Q: The target is a SnoaL-like domain-containing protein from Alphaproteobacteria: MARRNPGDRRKDAPVNSAVRPRGVTVQLLEDIGAAFNRHDIDAIIGFFAEDGEFDNARGPEIFGRRHTGKAELRAFFGELMAALPDIQWHAIDNRVDGDKGYSQWHRQATLPDGTVQDWLGLDIFTFKDGLIAKKDTYFKIVE

The starting minibinder is: MSEDEAADLLAFLYDFIANNPGLSPKVREKIKRILKKVAKEFYDDEEILIEIMKVERKLEENEEARRRRRRRR

Backbone model:
Amino acid sequence: MARRNPGDRRKDAPVNSAVRPRGVTVQLLEDIGAAFNRHDIDAIIGFFAEDGEFDNARGPEIFGRRHTGKAELRAFFGELMAALPDIQWHAIDNRVDGDKGYSQWHRQATLPDGTVQDWLGLDIFTFKDGLIAKKDTYFKIVE
Amino acid sequence: MSEDEAADLLAFLYDFIANNPGLSPKVREKIKRILKKVAKEFYDDEEILIEIMKVERKLEENEEARRRRRRRR
């Protein structure tokens, strides 16, 4: 790998990779998915912008139900993982295009009545400065 | 039933359980059956499933409190 020369850094440190937003890559999508699968709320919330949005697949609006900002996101994802403690998202495919990310997965979870769900789903991510501005979730519903 | 109606029902059940710490087994069983019906209709709604779990947890707390009182005898 390319080595950093100690003399490369000067008053232009903002252009150094250490100060640039993280790029939108397949690895970023994989890291986000891994944080969800570990139920690591702190890591999950760290991927979101301060005013980031999560649009859940079902709700009273055409976009489902929107949760906005880190406080609401922490509450929702924490409650979800408490309600469905074995919930996992098994990756099928991850794609990026500019500031958009597309994550396909199987979501497996055991419902309160003991029924095991296994649904195909899709997250469409919009990133801003390398952070999630929106996580837009869709399911294939098995009836 | 709409999602809003389901949310209202679940909020009512939560408050009912909270305000009636000595629920009979028959009433608890009826509440459990209602929760199963709502879960079946809203199995694809994580928002409602979360609220169902809150009601179920409150109902379990009610049952445990009653069992502790009986075991003291």

A: All structures and binding outcomes here are computational predictions, and none has been measured.

Q: What does Glu47→Gly/Leu49→Asn do to the binder?

A: It ranks far lower than the starting design. Glu47 hydrogen-bonds to the target's Asn56 and His67, while Leu49 rests against target Pro112. The mutant cannot be placed reliably on the target. Glycine removes a side chain and tends to loosen helices, but either mutation could be responsible.

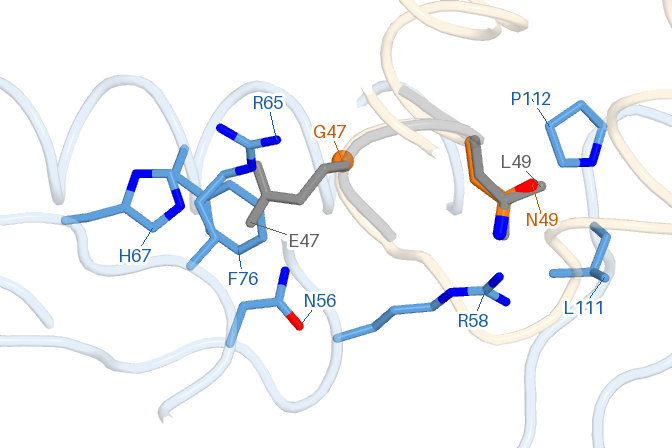
Glu47→Gly/Leu49→Asn near target Asn56, His67 and Pro112, with old side chains gray, new ones orange and target residues blue. Throughout, dashed lines are the polar contacts of just the one model drawn; some don't hold up in repeat predictions, and the text doesn't count them.

Q: And Tyr43→Ala/Ile50→Arg?

A: The calculation strongly disfavors it. Originally, Tyr43 lies against the target's Trp119 and Ile141, and Ile50 against its Phe76, Glu79 and Leu80. The new binding arrangement is uncertain. Shrinking one side chain and charging the other probably sacrifices hydrophobic contact.

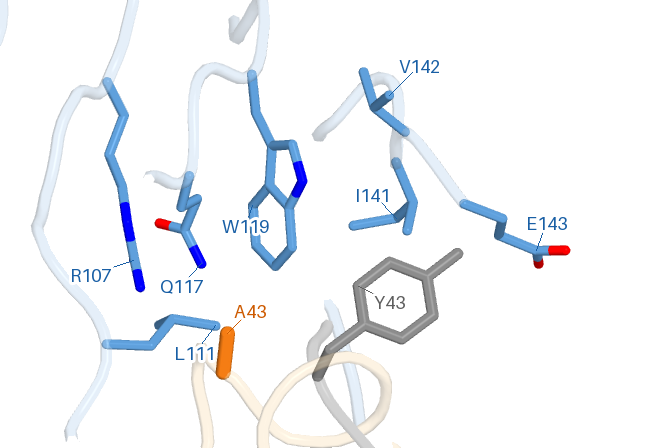
Tyr43→Ala beside target Trp119 and Ile141.

Q: How does Asp44→Gly/Glu56→Tyr fare?

A: It comes out ahead in the prediction and becomes the incumbent. In the binder's loop, Gly44 gives up a salt bridge to target Arg58, and Asp45 loses its own, but Glu41 and Tyr43 gain backbone hydrogen bonds to that arginine. On the third helix, Tyr56 leans on target Pro112, which the glutamate only grazed. A loop resettled around glycine, the ring against proline, or both may help.

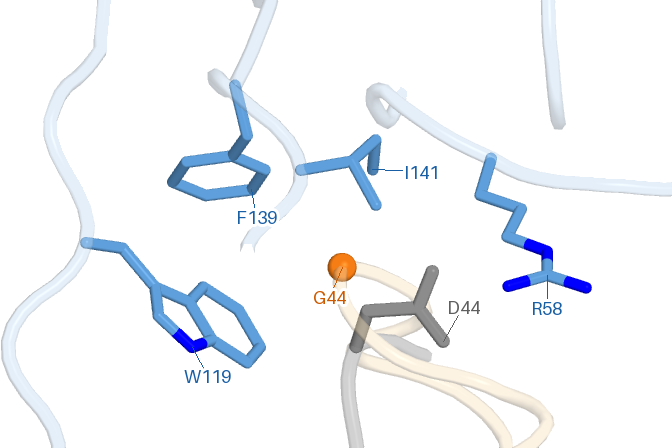
Asp44→Gly among target Arg58, Trp119 and Phe139.

Q: What about Tyr43→Ile?

A: This is a predicted gain, and it is carried forward. Isoleucine keeps the backbone bond to target Arg58 and the packing on Trp119 and Ile141, while trading Val142 for Glu143. The contacts do not clearly explain the gain, but this loop position apparently needs no aromatic ring.

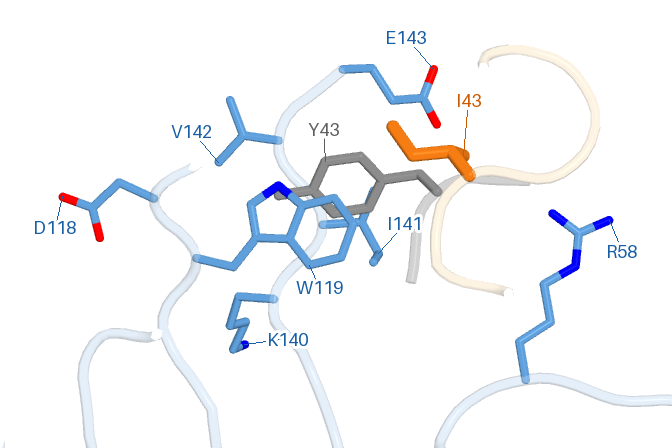
Tyr43→Ile near target Arg58, Trp119, Ile141 and Glu143.

Q: What comes of Ala39→Tyr/Asp45→Asn?

A: The design ranks higher and takes over as incumbent. Ala39, on the second helix, has no lasting contact, whereas tyrosine reaches the target's Leu111 and hydrogen-bonds to its Gln117. Asn45 lies against target Arg58 as the aspartate did, and binder Glu47 gains a salt bridge to target Arg65. Tyrosine suits such a mixed greasy and polar surface, though its share of the gain is not isolated.

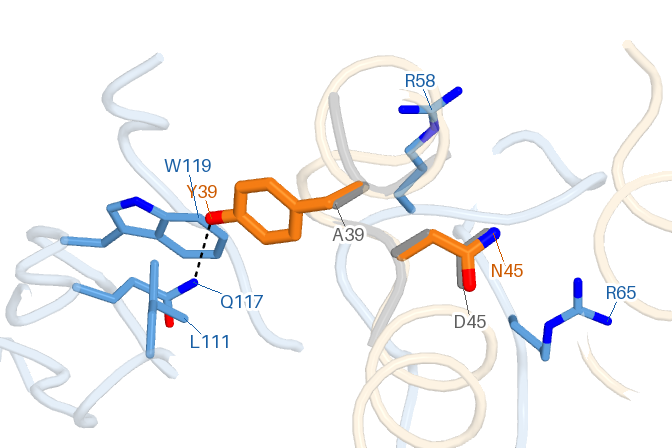
Ala39→Tyr/Asp45→Asn with target Leu111, Gln117 and Arg58.

Q: Does Glu46→Asp/Tyr56→Leu change anything?

A: The prediction is about level, so the incumbent stays. At the start of the third helix, the shorter Asp46 still forms a salt bridge with target Arg107, and touches Leu80 in place of Asn56 and Phe139. Leu56 covers target Pro112 as tyrosine did. Both seem to preserve the chemistry that matters.

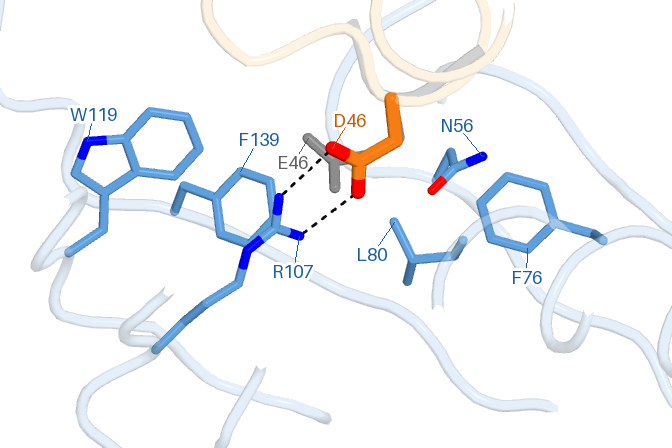
Glu46→Asp near target Phe76, Leu80 and Arg107.

Q: And Leu49→Gln/Ile50→Asn?

A: That brings a large predicted loss. Position 49 makes only glancing contact before and after. Ile50, however, sits against the target's Phe76, Glu79 and Leu80, and asparagine retains only Glu79. A polar amide probably suits this hydrophobic patch poorly, although Gln49 may contribute.

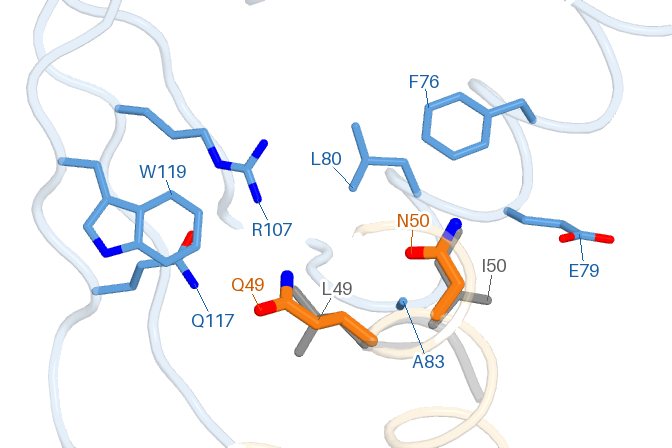
Leu49→Gln/Ile50→Asn with target Phe76, Glu79, Leu80 and Arg107.

Q: Where does Ile43→Leu/Glu46→Met land?

A: It falls behind the incumbent in the prediction. Leu43 keeps the contacts of isoleucine. Met46 fills much the same space as glutamate, beside the target's Asn56, Phe76 and Phe139, but cannot form the salt bridge with Arg107. The missing charge is the likelier cause.

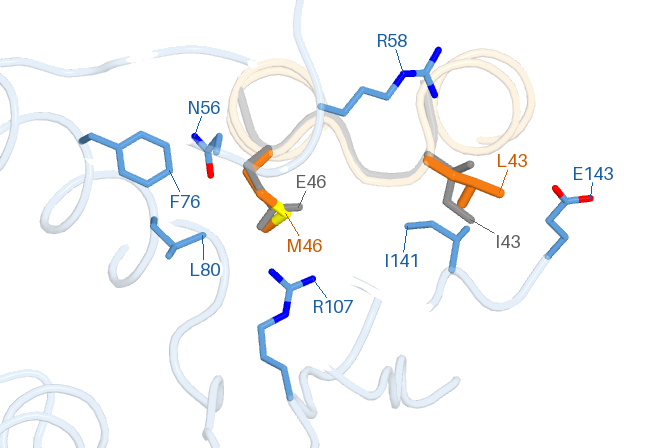
Ile43→Leu/Glu46→Met near target Arg58, Phe76, Arg107 and Ile141.

Q: What happens with Tyr39→Arg/Glu46→Val/Leu49→Glu?

A: By the model, it is much less likely to bind. Arg39 still touches target Leu111 but loses the hydrogen bond to Gln117. Val46 drops the salt bridge to target Arg107, and Glu49 only brushes that arginine, so its charge does not appear to substitute. The mutations' separate effects are unknown.

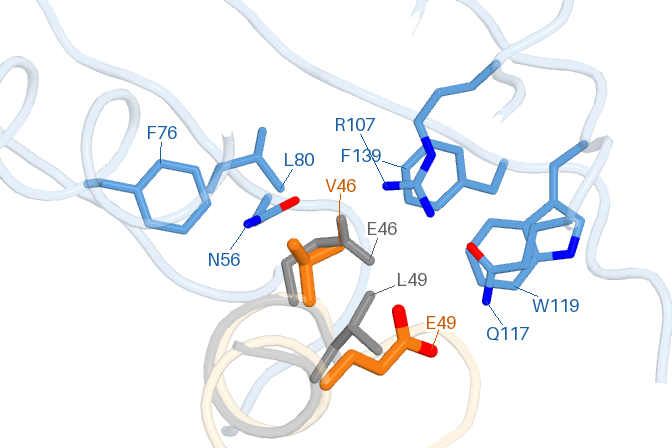
Glu46→Val/Leu49→Glu near target Phe76, Arg107 and Gln117.

Q: How about Glu3→Trp/Gly44→Tyr?

A: It ranks lower. Trp3, on the first helix, forfeits a salt bridge with target Arg65. Tyr44 adds packing on the target's Trp119, Phe139 and Ile141 and hydrogen bonds to the backbone of Lys140 and Val142. Meanwhile the binder's Ile43, Glu46 and Glu47 each lose contact, so the ring may displace its neighbors, or the lost salt bridge may outweigh its additions.

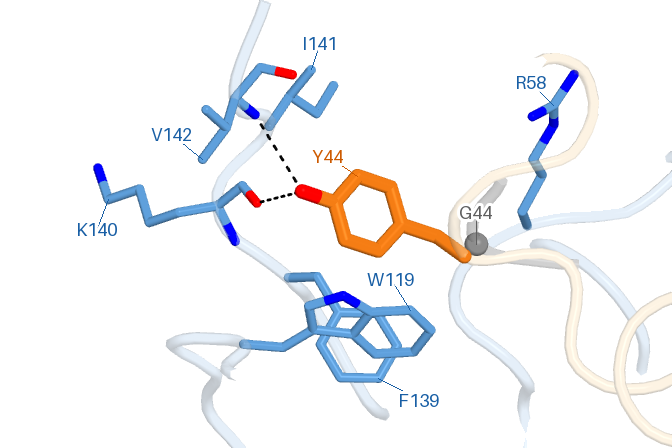
Gly44→Tyr beside target Trp119, Phe139, Lys140 and Val142.

Q: What does Ile50→Val do?

A: The ranking hardly moves, and Ile50 stays. Valine, one carbon shorter, no longer reaches target Phe76 but still meets Glu79 and Leu80. Hydrophobic character seems to count for more here than exact length.

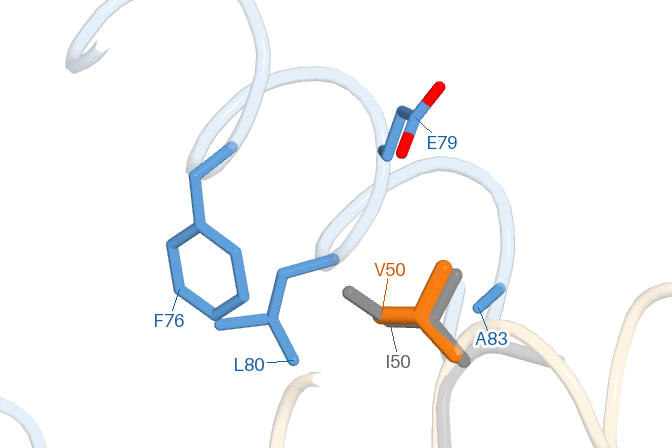
Ile50→Val facing target Phe76, Glu79 and Leu80.

Q: And Glu46→Arg/Leu49→Tyr?

A: It comes out far behind in the prediction. With no dependable complex to inspect, the explanation is tentative. Arg46 would put a positive charge where glutamate pairs with target Arg107, and Tyr49 adds bulk where leucine only skims the target's Leu84 and Arg107.

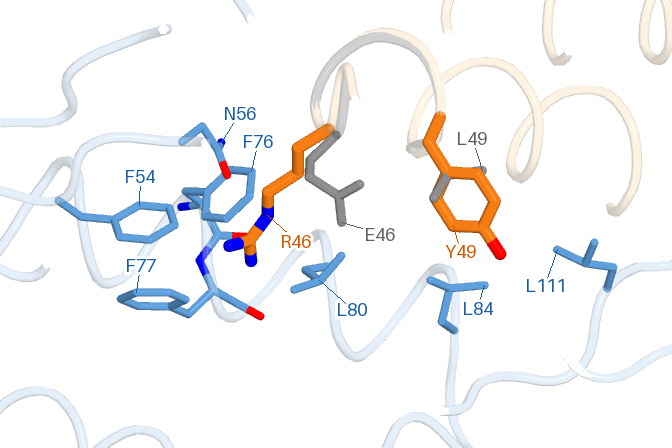
Glu46→Arg/Leu49→Tyr laid onto the earlier design's pose, near target Phe76, Leu80 and Leu84.

Q: What is the result of Glu46→Asp/Leu49→Thr/Met53→Val?

A: The calculation favors it, making it the new incumbent. Asp46 keeps the salt bridge to target Arg107 and hydrogen-bonds to Asn56. Thr49 makes only light contact, and Val53 holds the target's Ala83 and Pro112 while releasing Leu84. The binder's Tyr39 and Tyr56 now also reach target Thr115 and Asp113, respectively. Shorter side chains may let the third helix sit closer, but no mutation can be credited alone.

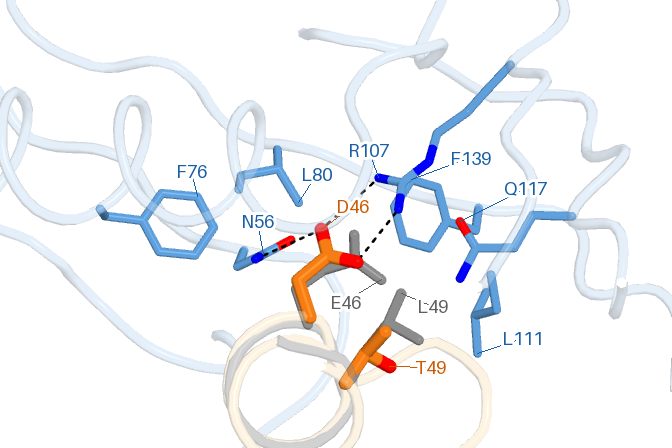
Glu46→Asp/Leu49→Thr near target Asn56, Arg107 and Leu111.

Q: What about Glu41→Ile?

A: It ties, more or less, and is not kept. This second-helix residue bonds to target Arg58 through its backbone, which isoleucine does equally well.

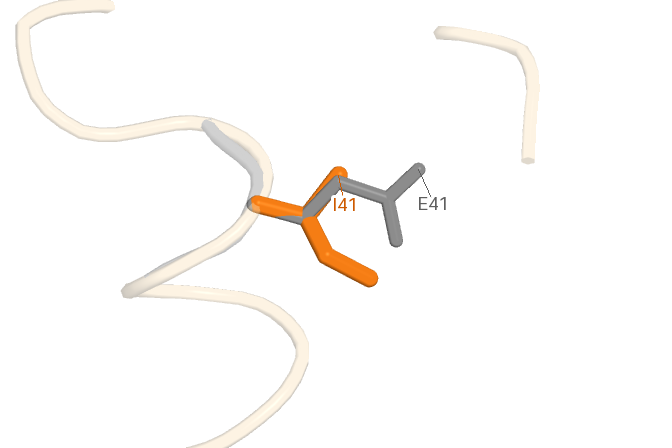
Glu41→Ile, with no target residue close enough to be drawn.

Q: And Val27→Thr/Glu41→Arg?

A: There is no clear predicted change, and the incumbent remains. Position 27 has no stable target contact with either residue, and Arg41 keeps the backbone bond to target Arg58. The binder's Lys36 loses its salt bridge to target Asp113, and Asp46 its bond to target Asn56, at no evident net cost.

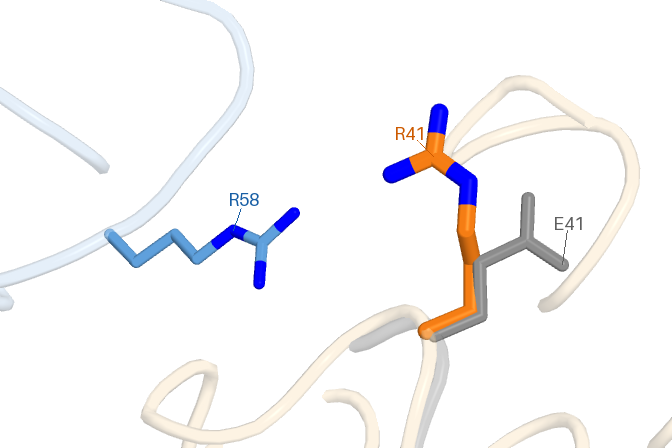
Glu41→Arg beside target Arg58.

Q: How does Phe42→Tyr/Glu47→Phe compare?

A: It ranks about even and is not adopted. Either ring at position 42 only grazes target Arg58. Phe47 loses the hydrogen bonds to the target's Asn56 and His67 but still lies against Arg65. Those bonds therefore look dispensable, suggesting that the earlier loss with Gly47 reflects a missing side chain, a looser helix or the accompanying Asn49.

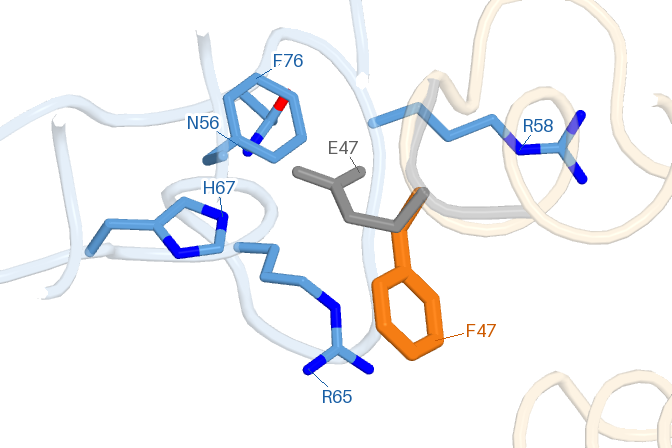
Glu47→Phe near target Asn56, Arg65 and His67.

Q: Which design is best overall?

A: The incumbent, which ranks far above the start and has a confidently predicted interface. It carries Ala39→Tyr/Tyr43→Ile/Asp44→Gly/Asp45→Asn/Glu46→Asp/Leu49→Thr/Met53→Val/Glu56→Tyr.

Its sequence is: MSEDEAADLLAFLYDFIANNPGLSPKVREKIKRILKKVYKEFIGNDEITIEIVKVYRKLEENEEARRRRRRRR

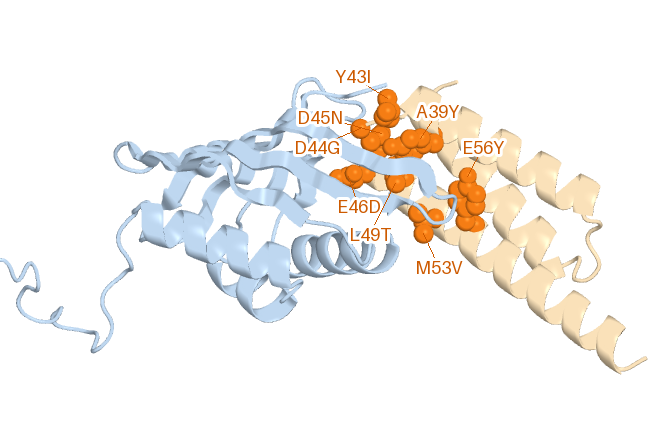
The whole final complex, with the target pale blue, the binder pale orange and side chains that differ from the start as orange spheres.

Q: What does this target want from a binder?

A: On the third helix, the predictions favor an acid at binder position 46, paired with target Arg107, and isoleucine or valine at 50, against the target's Leu80 patch. Hydrophobic residues at 53 and 56 cover target Pro112. Position 47 appears to accept glutamate or phenylalanine beside target Arg65, and the best design has a small threonine at 49.

In the loop, they favor isoleucine at 43 against the target's Trp119 and Ile141, with glycine at 44. The backbone at 41 and 43 holds target Arg58, leaving the side chain at 41 free to vary. Tyrosine at 39 suits the target's Leu111 and Gln117.

The calculation disfavors designs that remove or reverse the charge at 46, make 50 polar, put glycine at 47 or alanine at 43, add bulk at 44, or place an amide, glutamate or tyrosine at 49. Each of these comes with other mutations, so the individual warnings remain inferences.